Redesigning a Minibinder Against a DUF6483 Family Protein

Our target is a DUF6483 family protein from an uncultured Intestinimonas species, possibly a single domain of it.

Target sequence: MTQGMEELGRGTLLWKLSREVLGKDSTDYIPTGEHPETDLLFLKLNLLLDRGDFNKAEDMLFEAAEEELPGTLELAVDVYARLNQLPEAALQAGNYSKEEIREGLLDLMEQFGIRL

Starting binder, 93 residues: MKLEELFEKIIKAARELAKERGFKIQAVILDGALYILLEKNGKKALLEIRPDGIRAEVNHDGFEVEADDDDDEYIKKALKVIEKAMEEIEKLQ

Predicted complex (target, then binder):
């Protein structure tokens, strides 16, 4: 292990959260009906990301985390994975950035008490 | 007819329409409303189907129709809104 957690790339952080914390081979959130409030949030965030409303999507995600909505970590990993696949120019057009993905992931991990 | 049964009929018809027209569809029932997300080639619409109205959002634009007390007419109106949302998505292609 030659790097600290803060030096890991955004993609590596997302896959470590998925595999090591969530026990999944995918970063996807799949609505199953088990958590209908979180499933609805997933639909709303999908629309916001399509519209370029990245900061609002992130705000709603952290509100859900603060309210301890079940499945929020899994949903957050999906959202940040989608943001990470966008080019910097697309993020900047929505007043967001690749750096904010890392900061959001680290803040999320602190909220959930996760050390990788 | 119970509201949940009405929503189930709408969902079944919407899934058939989505399959026919090449849309991805996801539905959630919560707090007396049916929410439907439609997607084709990355463009999305979110519908909210309630007893007091049926509305859709596509690419920063929205449209709404009044509900109907008759169950069969309500289902028809919901499907028309779904079809219009699909058309609006296809215009963005």

Nothing here has been tested in the laboratory: the structures, the contacts and the outcomes alike are model-based predictions.

The first trial combined Ile29→Met + Leu37→Val in the binder, and the pair was predicted to be strongly deleterious. Binder Ile29, on strand 1, had only grazed target Pro36. Binder Leu37, on strand 2, had packed against target Leu43 and Asn46. With both mutations in place, the model could no longer settle on a binding pose. Valine is smaller than leucine, so a less well filled contact with Leu43 is one possible reason. The starting design stayed as the reference.

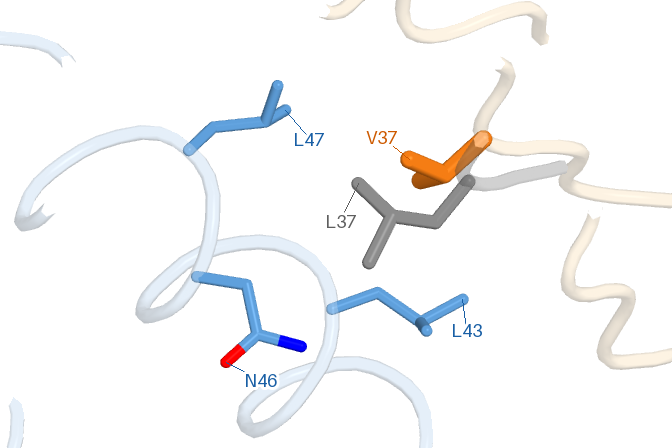
The Leu37→Val mutation in close-up, with the old side chain in gray, the new one in orange and target residues Leu43, Asn46 and Leu47 in blue. Each close-up shows one of several predicted models, with close polar atoms joined by dashes; the text counts only contacts that most of the models share.

Trial 2 paired Tyr35→Pro + Lys44→Arg. It was predicted to be strongly deleterious, and again no reliable pose emerged. In the reference, binder Tyr35 on strand 2 packed against target Leu40. Binder Lys44 on strand 3 hydrogen-bonded to target Asn46, packed against Asn46 and Asp50, and made a backbone hydrogen bond to Asp50, with target Arg82 a like charge nearby. Proline fits poorly within a strand and lacks tyrosine's aromatic ring, so Tyr35→Pro may have done much of the harm. The reference did not change.

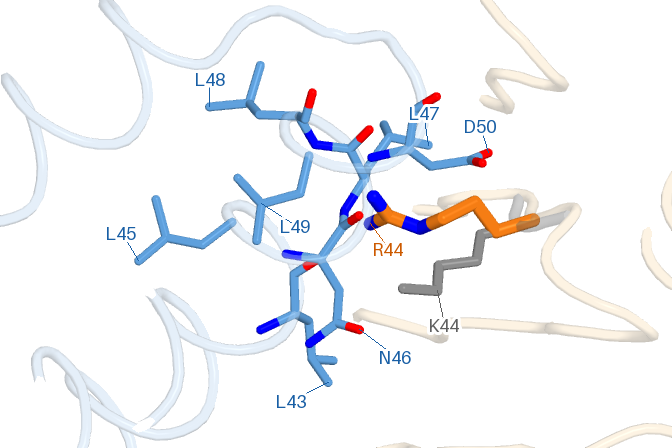
The Lys44→Arg mutation laid onto the earlier design's pose, with target residues Leu43, Leu45, Asn46, Leu47, Leu48, Leu49 and Asp50.

Next came Val28→Met + Lys44→Asn, a combination predicted to be strongly deleterious. Binder Val28, on strand 1, had packed against target Asp39, Leu40 and Leu43, while Lys44 held the contacts just described. The model lost confidence in the whole arrangement. Methionine is longer and more flexible than valine, and may not have fitted the same space. The two mutations were not separated, however, and the reference stood.

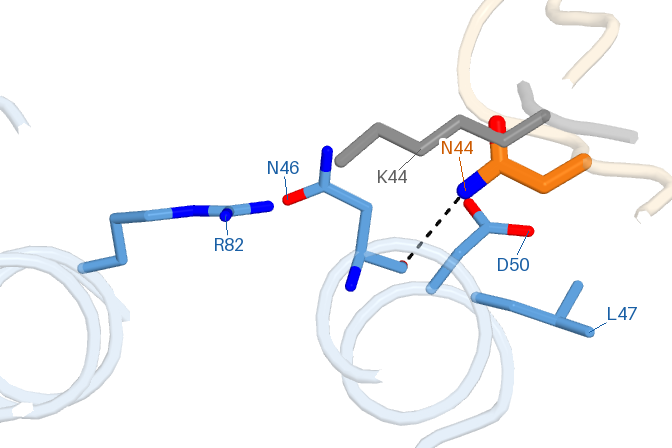
The Lys44→Asn mutation in close-up, with target residues Asn46, Leu47, Asp50 and Arg82.

In trial 4 the mutations were Leu30→Pro + Lys44→Gln, and the result was predicted to be strongly deleterious. Binder Leu30, on strand 1, had packed against target Pro36, Glu37 and Leu40. No dependable pose remained for either new residue. As at position 35, proline may have disturbed the strand, and it also offers less nonpolar surface than leucine. The reference was kept.

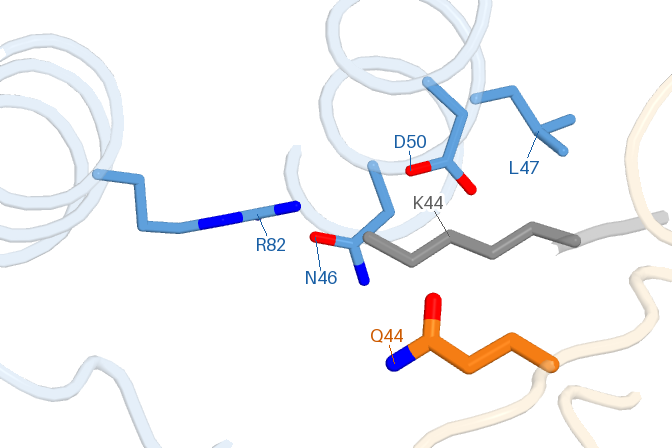
The Lys44→Gln mutation in close-up, with target residues Asn46, Leu47, Asp50 and Arg82.

Trial 5 tested Lys44→Gln again, this time as Gln26→Asn + Lys44→Gln. The pair was predicted to be deleterious, though less severely, and the pose survived. Binder residue 26, on strand 1, still packed against target Leu43. Gln44 kept its packing on Asn46 and Asp50 and its backbone hydrogen bond to Asp50. It lost the hydrogen bond to Asn46, but its side chain gained one to the backbone of Leu47. Asparagine is shorter than glutamine, so a weaker contact at position 26 may have contributed. The reference was unchanged.

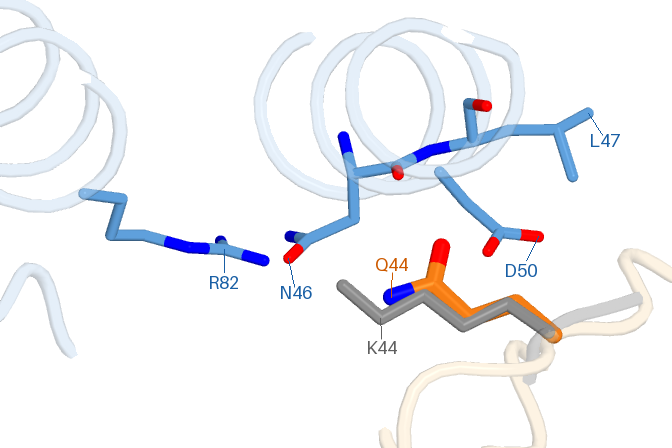
The Lys44→Gln mutation of trial 5 in close-up, with target residues Asn46, Leu47, Asp50 and Arg82.

Trial 6 changed two nonpolar residues, Leu37→Ile + Leu46→Phe, and was predicted to be strongly deleterious. Leu37 had packed against target Leu43 and Asn46; binder Leu46, on strand 3, had packed against Leu43, Lys44 and Leu47. Both replacements are nonpolar, yet the pose became unreliable. That points towards shape rather than polarity: isoleucine branches differently from leucine, and phenylalanine is bulkier. Neither mutation was carried forward.

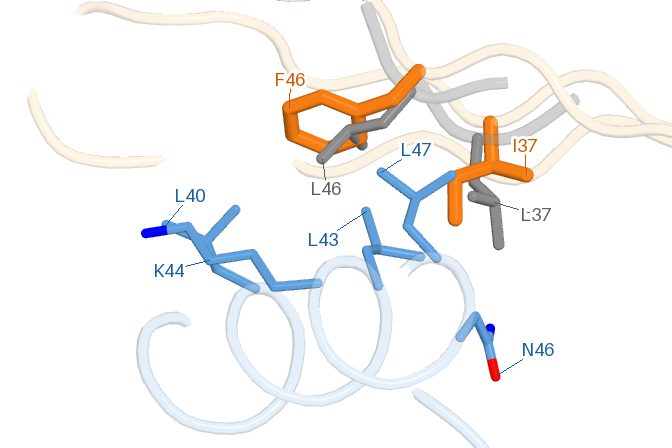
The Leu46→Phe and Leu37→Ile mutations in close-up, with target residues Leu40, Leu43, Lys44, Asn46 and Leu47.

Trial 7 returned to Val28→Met, now with Lys44→Thr. This too was predicted to be strongly deleterious, with no trustworthy placement at the interface. Val28 had been in contact with target Asp39, Leu40 and Leu43, and Lys44 with Asn46 and Asp50. Methionine at 28 had now failed beside two different partners, which strengthens the suspicion that it fits poorly, although position 44 changed both times. The reference remained the starting design.

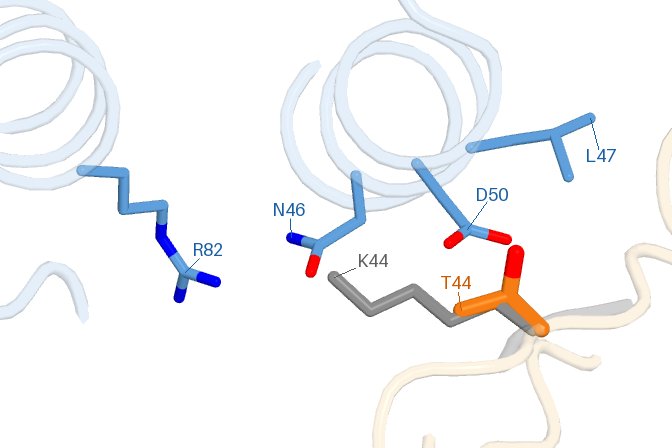
The Lys44→Thr mutation laid onto the earlier design's pose, with target residues Asn46, Leu47, Asp50 and Arg82.

For trial 8, Leu30→Pro was joined by Gly42→Ala, and the double mutant was predicted to be strongly deleterious. Binder Gly42 sits in a loop and only brushed target Asp50, whereas Leu30 packed against Pro36, Glu37 and Leu40. The pose was lost once more. Since proline at 30 had now failed with two different partners, it is the likelier culprit, perhaps through strain on the strand. The reference held.

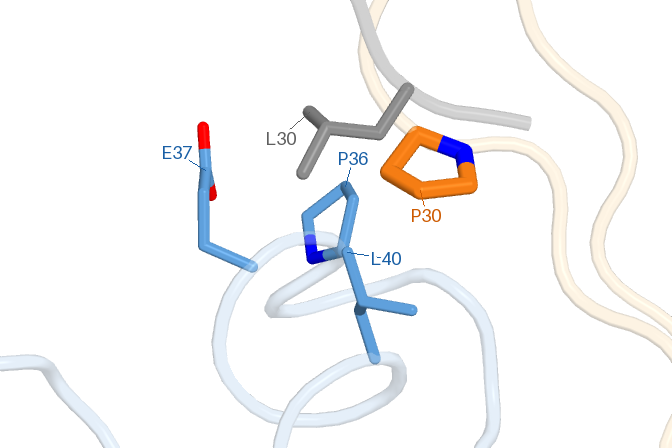
The Leu30→Pro mutation in close-up, with target residues Pro36, Glu37 and Leu40.

Trial 9 brought Gln26→His + Asn59→Tyr, and was predicted to be beneficial. Gln26 had packed only against target Leu43; His26 packed against Pro31, Phe42 and Leu43. Binder residue 59, in a loop, had no steady contact as asparagine. As tyrosine it packed against Asp50 and Arg51, and its backbone hydrogen-bonded to Arg51. Binder Lys43 also gained a salt bridge with Asp50, while Lys44 lost its hydrogen bond to Asn46. Larger, aromatic side chains probably covered more of the target, but the two contributions cannot be divided. Both mutations entered the new reference.

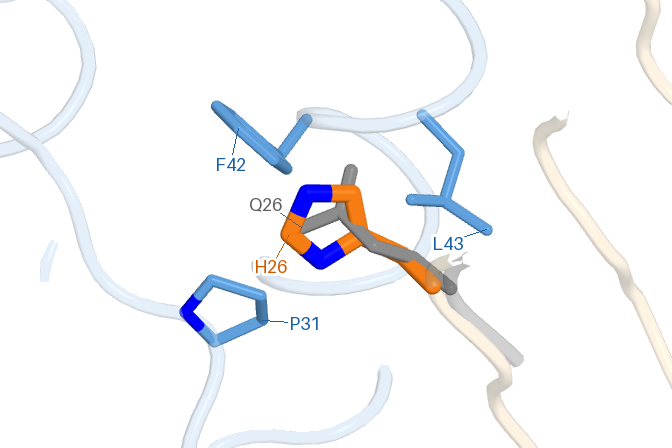
The Gln26→His mutation in close-up, with target residues Pro31, Phe42 and Leu43.

On that background, trial 10 tried Lys44→Arg + Glu57→Met, which was predicted to be strongly deleterious. Lys44 still packed against target Asn46 and Asp50 and kept its backbone hydrogen bond to Asp50. Binder Glu57, on strand 4, packed against Leu47 and formed a salt bridge with Arg51. The mutant gave no credible pose. Methionine carries no charge, so it could not have kept that salt bridge, a plausible part of the loss. The reference from trial 9 stayed.

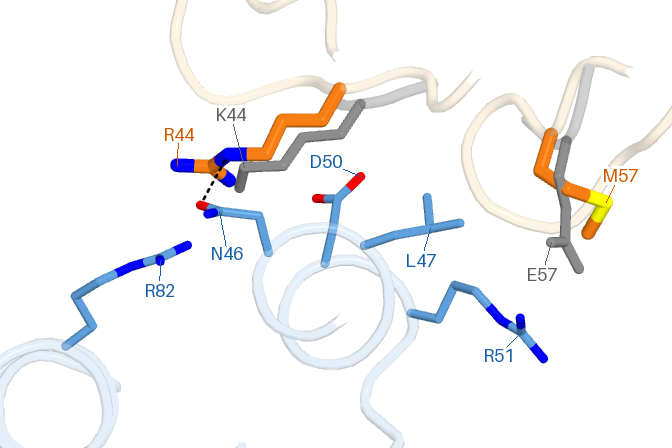
The Lys44→Arg and Glu57→Met mutations in close-up, with target residues Asn46, Leu47, Asp50, Arg51 and Arg82.

Trial 11 combined Lys44→Gln + His60→Tyr and was predicted to be deleterious. Gln44 kept the packing on target Asn46 and Asp50 and the backbone hydrogen bond to Asp50. Binder residue 60, in a loop, still packed against Arg51, and the tyrosine side chain even gained a hydrogen bond to that residue's backbone. On paper little was lost, so the contacts do not explain the decline. The reference was retained.

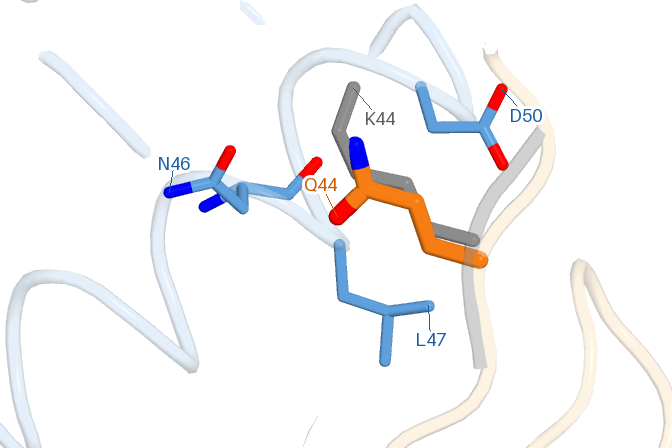
The Lys44→Gln mutation of trial 11 in close-up, with target residues Asn46, Leu47 and Asp50.

Trial 12 introduced Leu30→Tyr + Tyr59→Met, predicted to be deleterious. Tyr30 kept leucine's packing on target Pro36, Glu37 and Leu40 and added a hydrogen bond to Glu37. Met59 still packed against Asp50 and Arg51, but the backbone hydrogen bond to Arg51 disappeared, as did the Lys43 salt bridge with Asp50. Nonpolar methionine is a modest match for two charged neighbours, which may have outweighed the gain at 30. The reference stayed put.

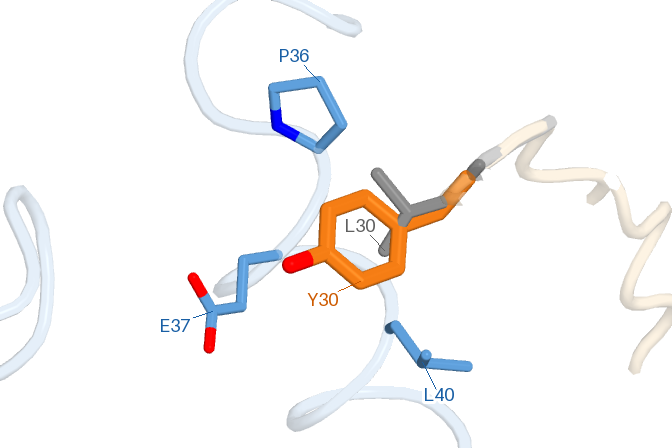
The Leu30→Tyr mutation in close-up, with target residues Pro36, Glu37 and Leu40.

Trial 13 was Leu46→Ala + Tyr59→Leu, and it was predicted to be strongly deleterious. Leu46 had packed against target Leu43, Lys44 and Leu47, and Tyr59 against Asp50 and Arg51. The pose dissolved. Alanine is much smaller than leucine and probably left the nonpolar contact underfilled, while leucine at 59 offered nothing polar to Asp50 or Arg51. The reference did not move.

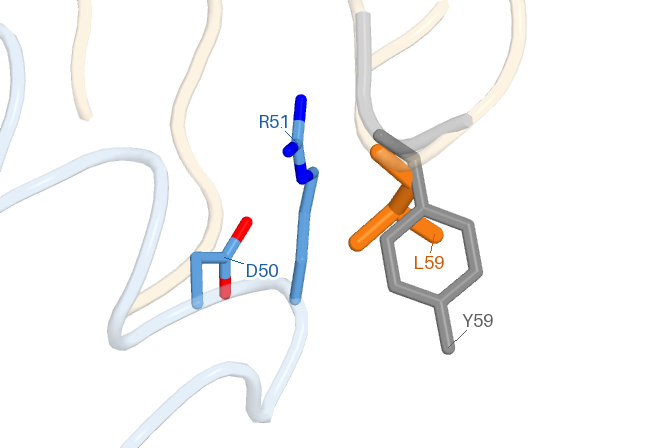
The Tyr59→Leu mutation in close-up, with target residues Asp50 and Arg51.

In trial 14, Arg50→Glu + Tyr59→Arg was predicted to be beneficial. Binder residue 50, on strand 3, had no steady target contact before or after. Arg59 packed against target Asp50 and kept the backbone hydrogen bond to Arg51, though it gave up tyrosine's packing there. Lys44 regained its hydrogen bond to Asn46, while Lys43 lost its salt bridge with Asp50. Arginine's positive charge suits acidic Asp50, a likely advantage, though a share from Glu50 cannot be excluded. Both mutations joined the reference.

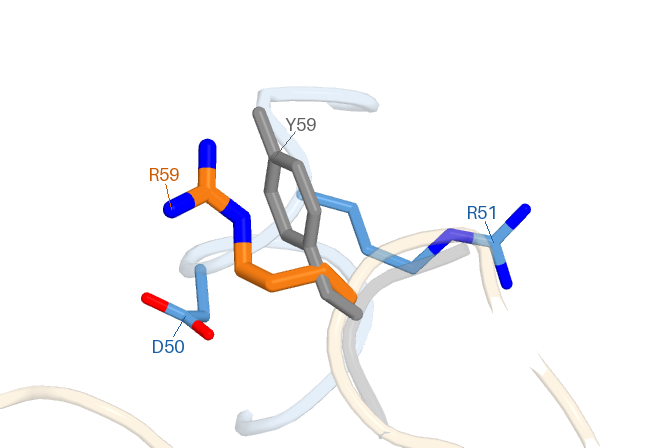
The Tyr59→Arg mutation in close-up, with target residues Asp50 and Arg51.

Trial 15 set Gly42→Arg + Leu46→Ile against this reference and was predicted to be strongly deleterious. Arg42 brushed target Asp50 just as glycine had, and Ile46 touched the same Leu43, Lys44 and Leu47. The one listed loss was the backbone hydrogen bond from binder residue 59 to Arg51. That seems too little to account for so large a drop, so the cause remains open. The reference from trial 14 stood.

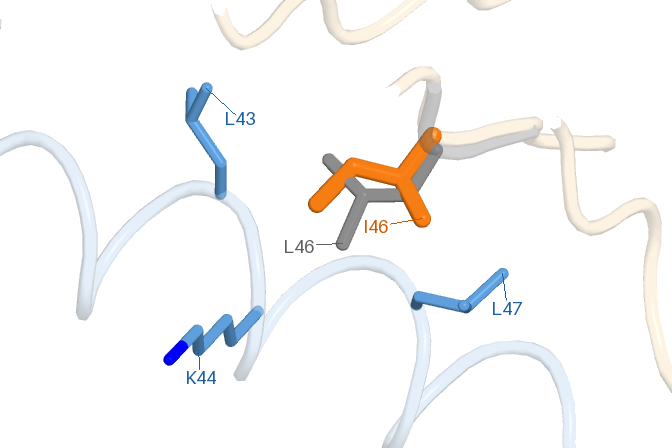
The Leu46→Ile mutation in close-up, with target residues Leu43, Lys44 and Leu47.

Trial 16 tested Lys44→Pro + Glu88→Met, which was predicted to be beneficial. Pro44 packed only against target Asp50; lysine's contacts with Asn46 and its backbone hydrogen bond to Asp50 were gone. His26 also lost its contact with Phe42. Binder residue 88, on helix 2, had no steady target contact in either form. With fewer contacts and a better ranking, the interface does not explain the gain, and neither mutation can be given the credit. Both were carried forward.

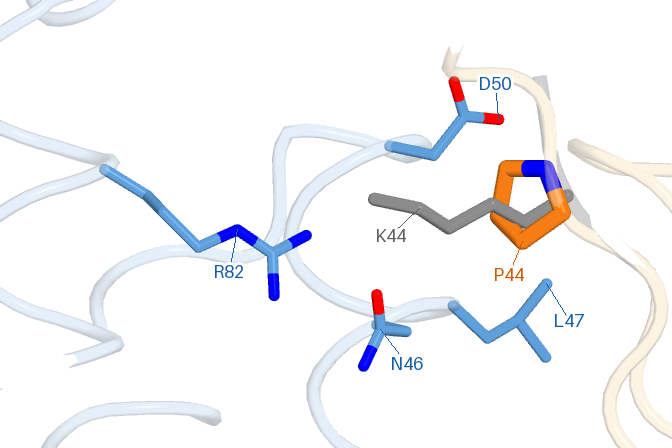
The Lys44→Pro mutation in close-up, with target residues Asn46, Leu47, Asp50 and Arg82.

Trial 17 made the changes Leu30→Lys + Glu57→Arg, and they were predicted to be strongly deleterious. Leu30 had packed against target Pro36, Glu37 and Leu40, and Glu57 against Leu47. No convincing pose was left. Lysine puts a charge where a nonpolar side chain had sat, and arginine at 57 places a positive charge near target Arg51; either could plausibly hurt. The reference was unchanged.

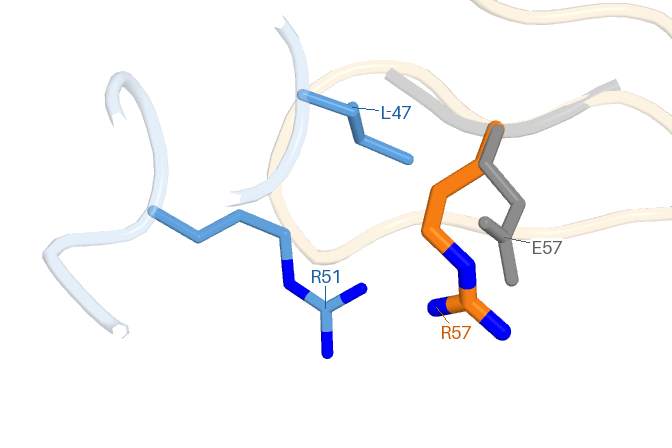
The Glu57→Arg mutation laid onto the earlier design's pose, with target residues Leu47 and Arg51.

The best design overall was therefore the one from trial 16, carrying Gln26→His, Lys44→Pro, Arg50→Glu, Asn59→Arg and Glu88→Met. It was predicted to be far better than the starting design, with a confidently modelled interface.

Final binder: MKLEELFEKIIKAARELAKERGFKIHAVILDGALYILLEKNGKPALLEIEPDGIRAEVRHDGFEVEADDDDDEYIKKALKVIEKAMEMIEKLQ

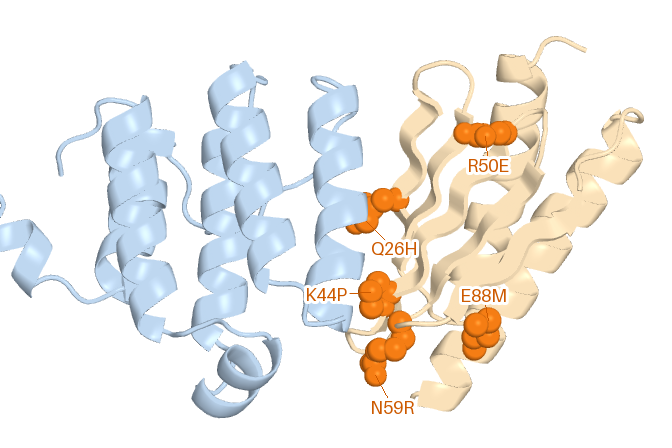
The whole final complex, with the target in pale blue, the binder in pale orange and the side chains that differ from the start as orange spheres.

So what does this target want from a binder? The predictions favor a nonpolar core facing target Pro36, Leu40, Leu43 and Leu47, supplied by binder Val28, Leu30, Tyr35, Leu37 and Leu46. These positions tolerated little. Every replacement tried there ranked lower, including close relatives such as isoleucine at 37 and 46, although each was tested alongside another mutation. Proline within the strands at 30 or 35 is best avoided, as is a charge at 30.

Around that core, the predictions favor histidine at 26, where it reaches Pro31 as well as Leu43, and arginine at 59, whose positive charge faces Asp50 and forms a salt bridge with it in the final model. Methionine and leucine at 59 fell in trials that also changed the core. Glutamate at 57 is worth keeping near Arg51, since neither methionine nor arginine held up there, and His60 is a sensible one to leave alone.

Position 44 calls for the most caution. Arginine, asparagine, glutamine and threonine all appeared in losing pairs, while proline appeared in a winning one, and never by itself. Contacts alone do not settle what that position needs, and testing Lys44→Pro without Glu88→Met would be the natural way to find out.